# An antibody Fv against a WPP domain-containing protein

The target is a WPP domain-containing protein from Pentapetalae, or possibly one domain of it.

Target sequence: MTISRSVIQENKTTKVGSEGGIALSEGLECCAYMKKLDLRDNMFGAEAGVSLSKSLSSYKHLTELYLSYLNLEDEVAIAVAKALKECASPIEVLEMAGNDITVEADSAIAACVAEKQDLNKLNLSKNELKQK

Starting Fv, numbered sequentially along each chain: VH: QVQLQQSGPELVKPGASVKISCKASGYTFTNYYMNWVKQRPGQGLEWIGRISTYFDAINYSEKFKGKATLTADKSSSTAYMHLSSLTSVDSAVYFCARIDSKYSSRGAMAYWGQGTSVTVSS VL: DILLTQSPAILSVSPGERVSLSCRASQSVGNRLHWYQQRTNGSPRPLIKYATTLVSGIPSRFSGSGSGTDFTLNINSVESEDIADYFCQQSSRIPLTFGAGTKLELK

Co-folded model of the target and the binder:
Amino acid sequence: MTISRSVIQENKTTKVGSEGGIALSEGLECCAYMKKLDLRDNMFGAEAGVSLSKSLSSYKHLTELYLSYLNLEDEVAIAVAKALKECASPIEVLEMAGNDITVEADSAIAACVAEKQDLNKLNLSKNELKQK
Amino acid sequence: QVQLQQSGPELVKPGASVKISCKASGYTFTNYYMNWVKQRPGQGLEWIGRISTYFDAINYSEKFKGKATLTADKSSSTAYMHLSSLTSVDSAVYFCARIDSKYSSRGAMAYWGQGTSVTVSS
Amino acid sequence: DILLTQSPAILSVSPGERVSLSCRASQSVGNRLHWYQQRTNGSPRPLIKYATTLVSGIPSRFSGSGSGTDFTLNINSVESEDIADYFCQQSSRIPLTFGAGTKLELK
């Protein structure tokens, strides 16, 4: 089962805000067989991101997760990484581009990468990770 | 109604330490970052650091590492700042300030305490 | 560190005039730029958040514009209660930084 941003954004002209993101993340807790979740380019923010991180632990079959451009910040990125590290989902793709993530999240993301043996794509571009 | 009540003025000698409290009410303390800001007389504002008890996260401005220590007590909804080894440059008003939205560290400082004056005299 | 440069340092105006206060960031801060008012012996209070959003309860004569590196706080018609210091502050990167402020005076 695949959940795409085009389904979530209805008519592709309206972005989902913080309240909508919370409701969506709570509604998706029942989707145990979901393999792909694409939430890119919405107005979630940190509050909806926290709600999403809590629901990630209930997924057991997720292989692709797209969380780019959601205004998550470091602490939510850390929570997402920890939830993914601890869940049973065989994640292959993780994207969190454009979320105001800095080096503060590095160790949690690295721990997730080390745990998820099937992970082969990690996209953290367009954040404040320094590299330079 | 959100309110941040800080402890009263401190007059101390060089080398002493102080602990400033910031008691929060009118909201769920653990859901929001608390910032600390210094203002010397007639001067601008300097960010000292911030603390979240939800994330167990603390960030300091490099200038204040070793000078300031931030803690919080969830059960009393109180944030604390300990300032050590005080000298005359530490004489200032210190504010606590809460961020405008839950869990975000990147928002505006929406609610400010009344300030705590610290005076270090010889 | 992101330096915020405010100009002018002091602005003297007559009641009813329109004023514009400038804040320039040394690096892009996106919309993570906020404006505060501080009256003598008072605590700062927010006026504008996220560059352009008027804080609830702040009079509509205040407005903000800009993004990235160049930001402006406007007061459409200055009133005597607006005598204060005005600071910009960025929340894009640690350490959070404030501008040095603009002191608004009435003639």

All structures here are computed, and every effect on binding is an estimate that no experiment has tested.

## The third loops of the heavy and light chains

If the starting design is given heavy Y103D + light R93F, it is predicted to bind far worse. Heavy Y103 lies against target A46, E47 and V50, and light R93 forms a salt bridge with target E128. The mutant cannot be placed reliably on the target. Aspartate would remove an aromatic surface and bring negative charge near target E47, while phenylalanine cannot keep the salt bridge, so either substitution could be responsible. The starting design remains the reference, the best design so far.

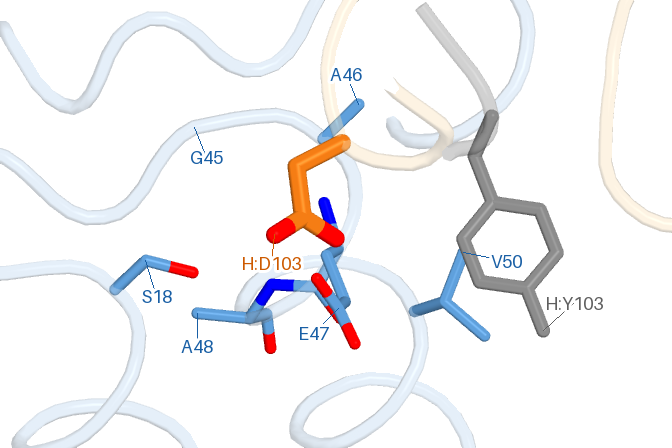
Heavy Y103D laid onto the reference pose near target A46, E47 and V50, with the old side chain gray, the new one orange and target residues blue. These views use one predicted model apiece and draw its polar contacts as dashes; only those that persist from model to model count as bonds in the text.

If heavy R106V + light S92N were made, predicted binding would stay about the same. Valine keeps the contact of heavy R106 with target E73 but loses its hydrogen bond to the backbone of target D100. Light position 92 has no steady partner in either form. Elsewhere, heavy Y33 lets go of target E75, and heavy A57 comes to rest against that glutamate. These shifts may offset one another, and the reference is unchanged.

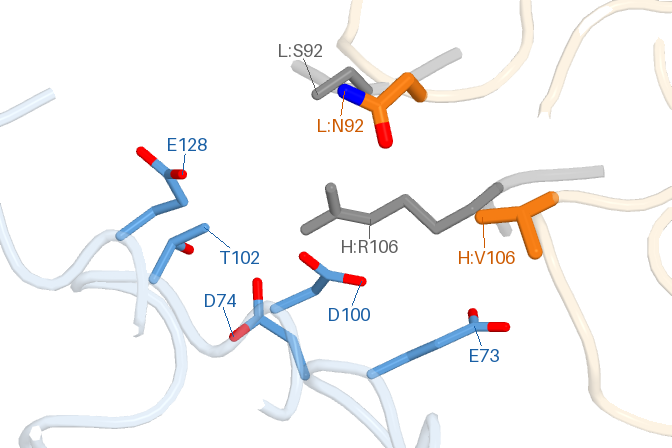
Heavy R106V + light S92N, with target E73, D74, D100, T102 and E128.

## Around target E75 and the helix bearing E47 and V50

The heavy Y33M substitution seems to help, improving modeled binding. Tyrosine both touches target E75 and donates a hydrogen bond to it, whereas methionine keeps only the packing. That hydrogen bond thus appears dispensable, perhaps because a flexible side chain fits more easily against the glutamate. This mutant becomes the reference.

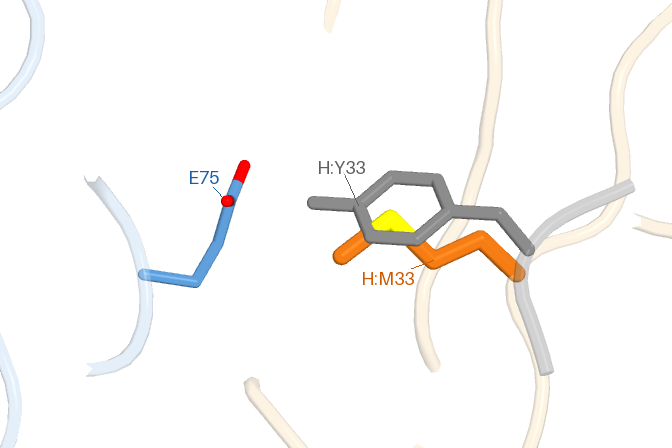
Heavy Y33M beside target E75.

Given heavy K102R + Y103R, the Fv is expected to bind far worse. In the reference, heavy K102 lies along target E47 and pairs with its charge, while heavy Y103 covers the adjoining helix surface. No dependable pose emerges for the mutant, which is set aside. Added positive charge is apparently not enough on this acidic surface. Arginine may be a poor replacement for a ring over target A46 and V50, although the two substitutions cannot be judged separately.

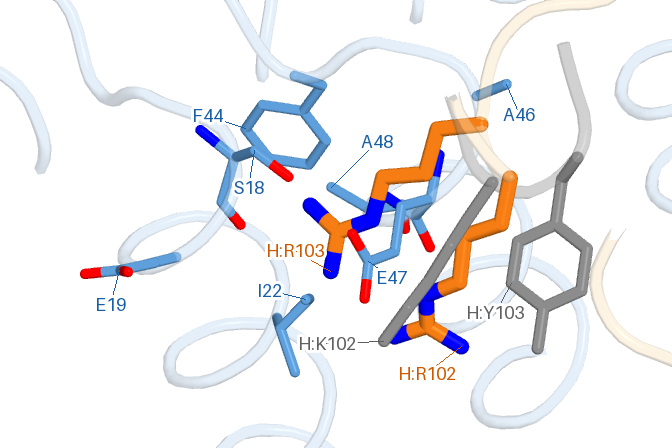
Heavy K102R + Y103R laid onto the reference pose near target E19, F44, A46 and E47.

Were heavy F55M + N59F introduced, computed binding would be severely compromised. Heavy F55 sits against target V50 and E75, while heavy N59 only grazes target E75 and E104. The mutant's contacts are too uncertain to read. Losing the flat ring at heavy 55 and adding a bulky nonpolar group near the glutamates are both plausible causes. Neither substitution is kept.

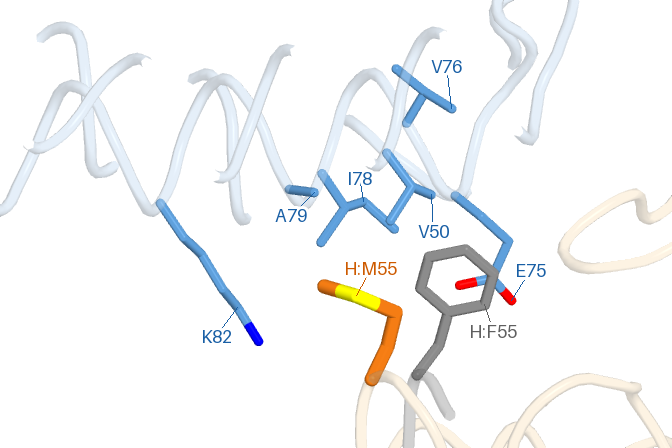
Heavy F55M near target V50, E75, I78 and A79.

## Charge pairs with target D100 and E47

The heavy R106Y + light R32Y pair seems to hurt predicted binding badly. In the current reference, heavy R106 rests on target E73, forms a salt bridge with target D74 and donates a hydrogen bond to the backbone of target D100. Light R32 pairs with the side chain of that same aspartate. With tyrosine at both positions, the Fv finds no convincing placement, possibly because this acidic patch loses its positive partners together. The arginines stay.

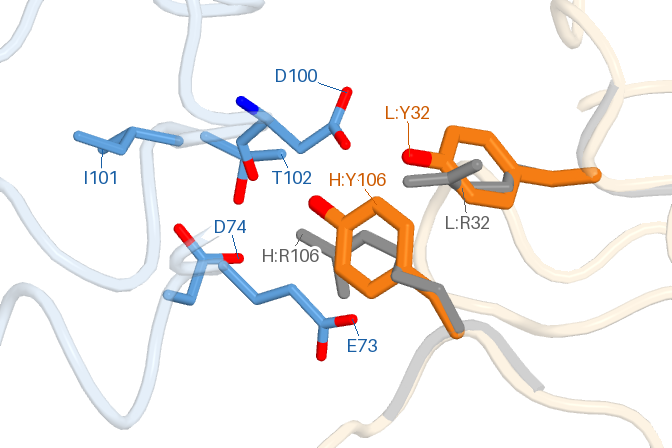
Heavy R106Y + light R32Y laid onto the reference pose near target E73, D74 and D100.

If the Fv receives heavy K102D alone, it is predicted to bind far worse. The lysine's salt bridge with target E47 is no longer possible, and the mutant has no well-defined pose. Repulsion is the natural inference, since a carboxylate now stands where a positive charge faced the glutamate. The shorter side chain may also forfeit the lysine's packing. The reference keeps heavy K102.

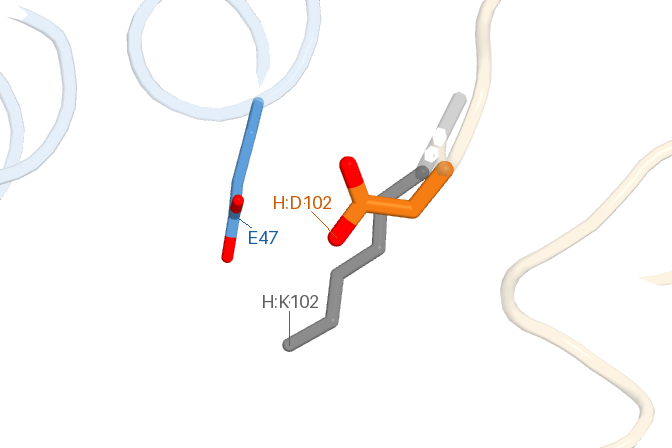
Heavy K102D laid onto the reference pose opposite target E47.

## The loops around the contact surface

If light S92G were made, modeled binding would be essentially untouched. Serine only brushes target T102, and glycine does the same. The hydroxyl seems to contribute little, which agrees with the tolerance of asparagine here in an earlier double mutant. The substitution is not carried forward.

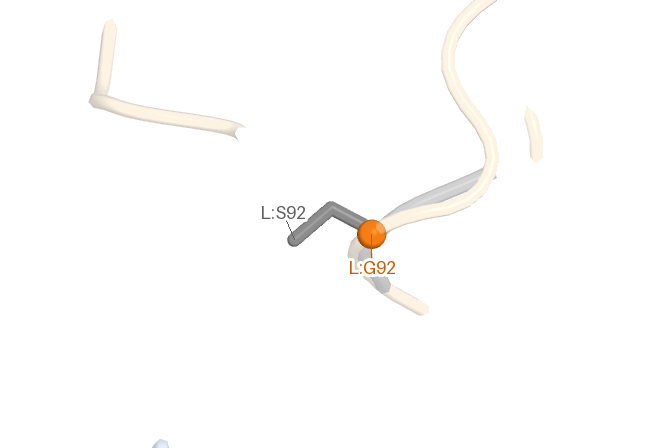
Light S92G, with no target residue close enough to be drawn.

The heavy A57T + S101G pair seems to help predicted binding. Neither position holds a steady contact with the target before or after, so the contacts do not explain the gain. Branched threonine and flexible glycine could alter the shapes their loops prefer, but this is conjecture, and neither can be credited alone. Both join heavy Y33M in the reference.

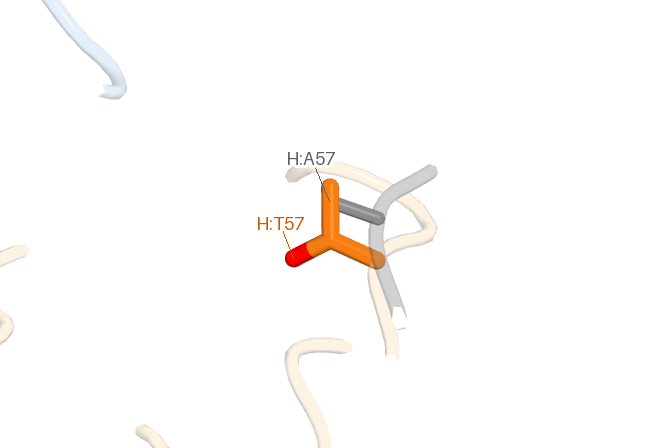
Heavy A57T, with no target residue near enough to appear.

## Heavy position 55 against target V50 and E75

With heavy F55H, the Fv is expected to bind far worse. Phenylalanine contacts target V50 and E75, whereas the histidine mutant cannot be positioned with confidence. Histidine is also a flat aromatic ring, but smaller and more polar. This single substitution therefore suggests that the site needs a broad nonpolar face against the valine and the aliphatic part of the glutamate. Phenylalanine is retained.

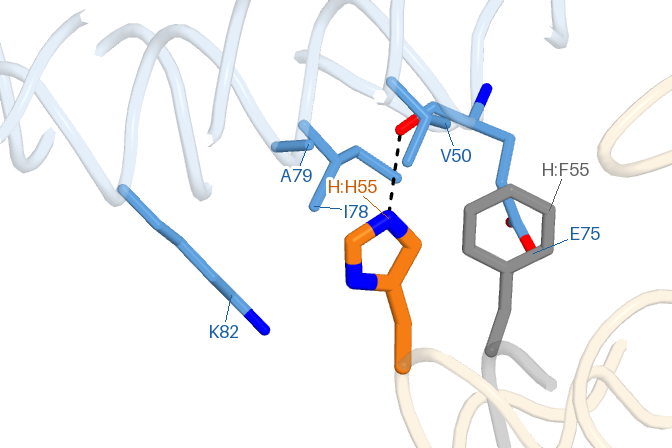
Heavy F55H near target V50, E75, I78 and A79.

If heavy F55R + S104F were made, predicted binding would be greatly weakened. The pair removes both the ring against target V50 and E75 and the hydroxyl with which heavy S104 bonds to target E73. No trustworthy pose shows what replaces them. Each substitution plausibly mismatches its surroundings, putting a charge beside valine or a nonpolar ring beside a carboxylate. The reference stands.

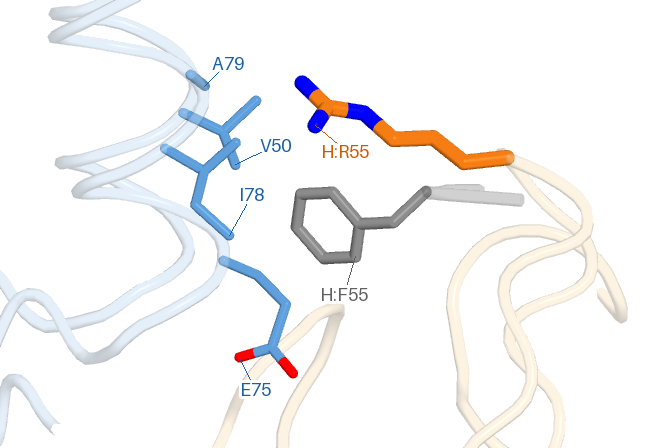
Heavy F55R laid onto the reference pose near target V50, E75, I78 and A79.

The heavy F55L + R106P pair seems to do great harm to computed binding. The arrangement of the complex is again uncertain. Leucine is nonpolar but may not cover target V50 and E75 as phenylalanine does. Proline cannot make arginine's polar contacts with target D74 and D100, and it constrains the loop backbone. The result does not show whether leucine alone would be tolerated, and both substitutions are dropped.

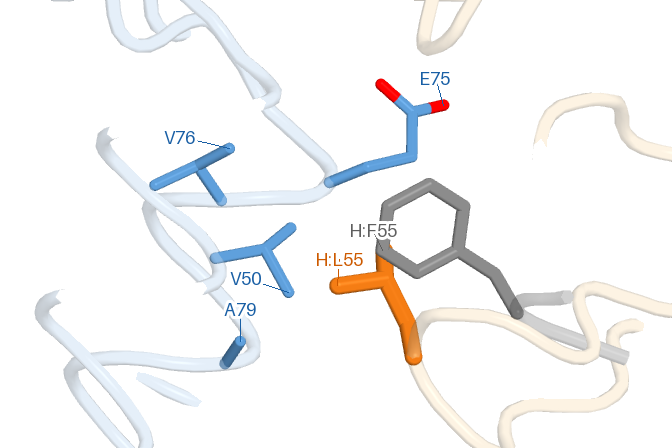
Heavy F55L near target V50, E75, V76 and A79.

## The first light loop and the third heavy loop

Given light Q27E, the Fv is predicted to bind about as well as the reference. Neither glutamine nor glutamate engages the target steadily, so the added charge probably remains in solvent, where it matters little. The reference keeps glutamine.

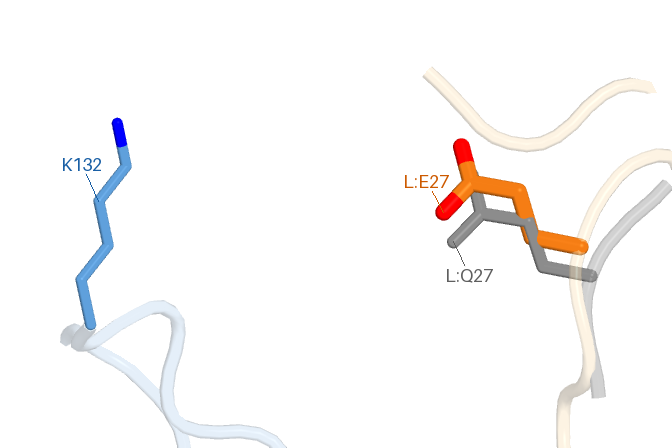
Light Q27E with target K132.

If heavy I99T + light R32K were made, modeled binding would be improved. Lysine preserves the salt bridge that light R32 makes with target D100, and heavy position 99 has no lasting target contact in either form. The contacts thus offer no clear reason for the gain, which might come from the geometry of the charge pair, from the base of the heavy loop, or from both. This mutant becomes the reference.

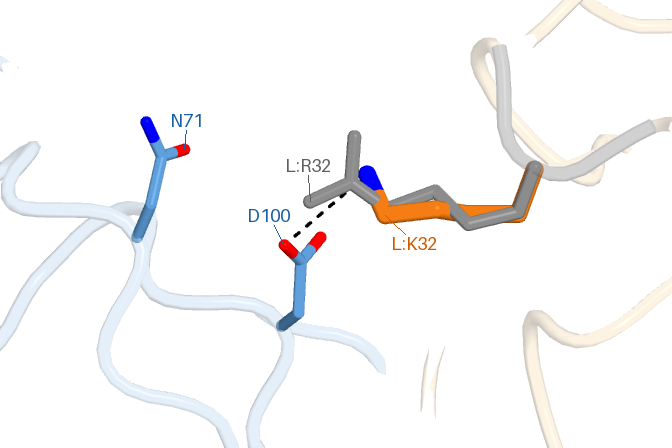
Light R32K near target N71 and D100.

The heavy K102Y + S104T pair seems to hurt, with a large loss in predicted binding. Threonine keeps the hydrogen bond to target E73, and tyrosine still lies against target E47, but the salt bridge to that glutamate is gone. Lost charge pairing is the likeliest explanation and agrees with heavy K102D, although a cost from threonine's extra methyl group cannot be excluded. Neither substitution is adopted.

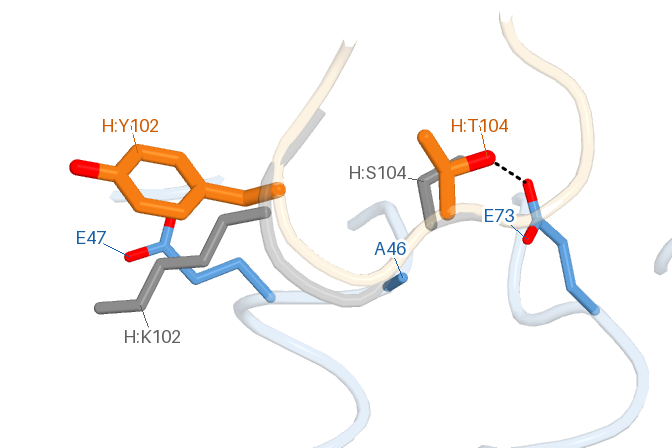
Heavy K102Y + S104T with target A46, E47 and E73.

## The interface as a whole

The best design carries heavy Y33M + A57T + I99T + S101G and light R32K. It is predicted to bind far better than the starting Fv, with moderate confidence in the modeled interface.

Final sequence: VH: QVQLQQSGPELVKPGASVKISCKASGYTFTNYMMNWVKQRPGQGLEWIGRISTYFDTINYSEKFKGKATLTADKSSSTAYMHLSSLTSVDSAVYFCARTDGKYSSRGAMAYWGQGTSVTVSS VL: DILLTQSPAILSVSPGERVSLSCRASQSVGNKLHWYQQRTNGSPRPLIKYATTLVSGIPSRFSGSGSGTDFTLNINSVESEDIADYFCQQSSRIPLTFGAGTKLELK

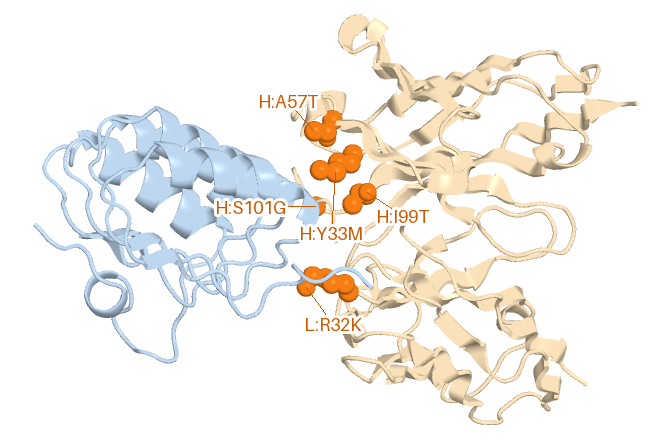
The final complex, with the target pale blue, the Fv pale orange and side chains that differ from the start as orange spheres.

The predictions favor a binder that combines aromatic packing with well-placed positive charges. Heavy Y54, F55 and Y103 gather around target V50, and the evidence for a large nonpolar ring is clearest at heavy 55. Heavy K102 pairs with target E47, heavy R50 with target E75, heavy R106 with target D74, and light K32 with target D100. Of these, heavy K102 has the strongest support, while valine at heavy 106 is tolerated in one double mutant.

Small hydroxyl side chains at heavy 104 and 105 suit target E73, and heavy S105 also reaches target E75. Nonpolar heavy M33 and light I94 lie against target E75 and E104, respectively. The starting salt bridge between light R93 and target E128 is not among the final contacts.

The models argue against an acid at heavy 102 or a polar ring at heavy 55. Less directly, they disfavor a charged replacement for heavy Y103 and the joint removal of the positive charges facing target D74 and D100. The favored substitutions leave the aromatic cluster and the central charge pairs intact while adjusting the residues around them.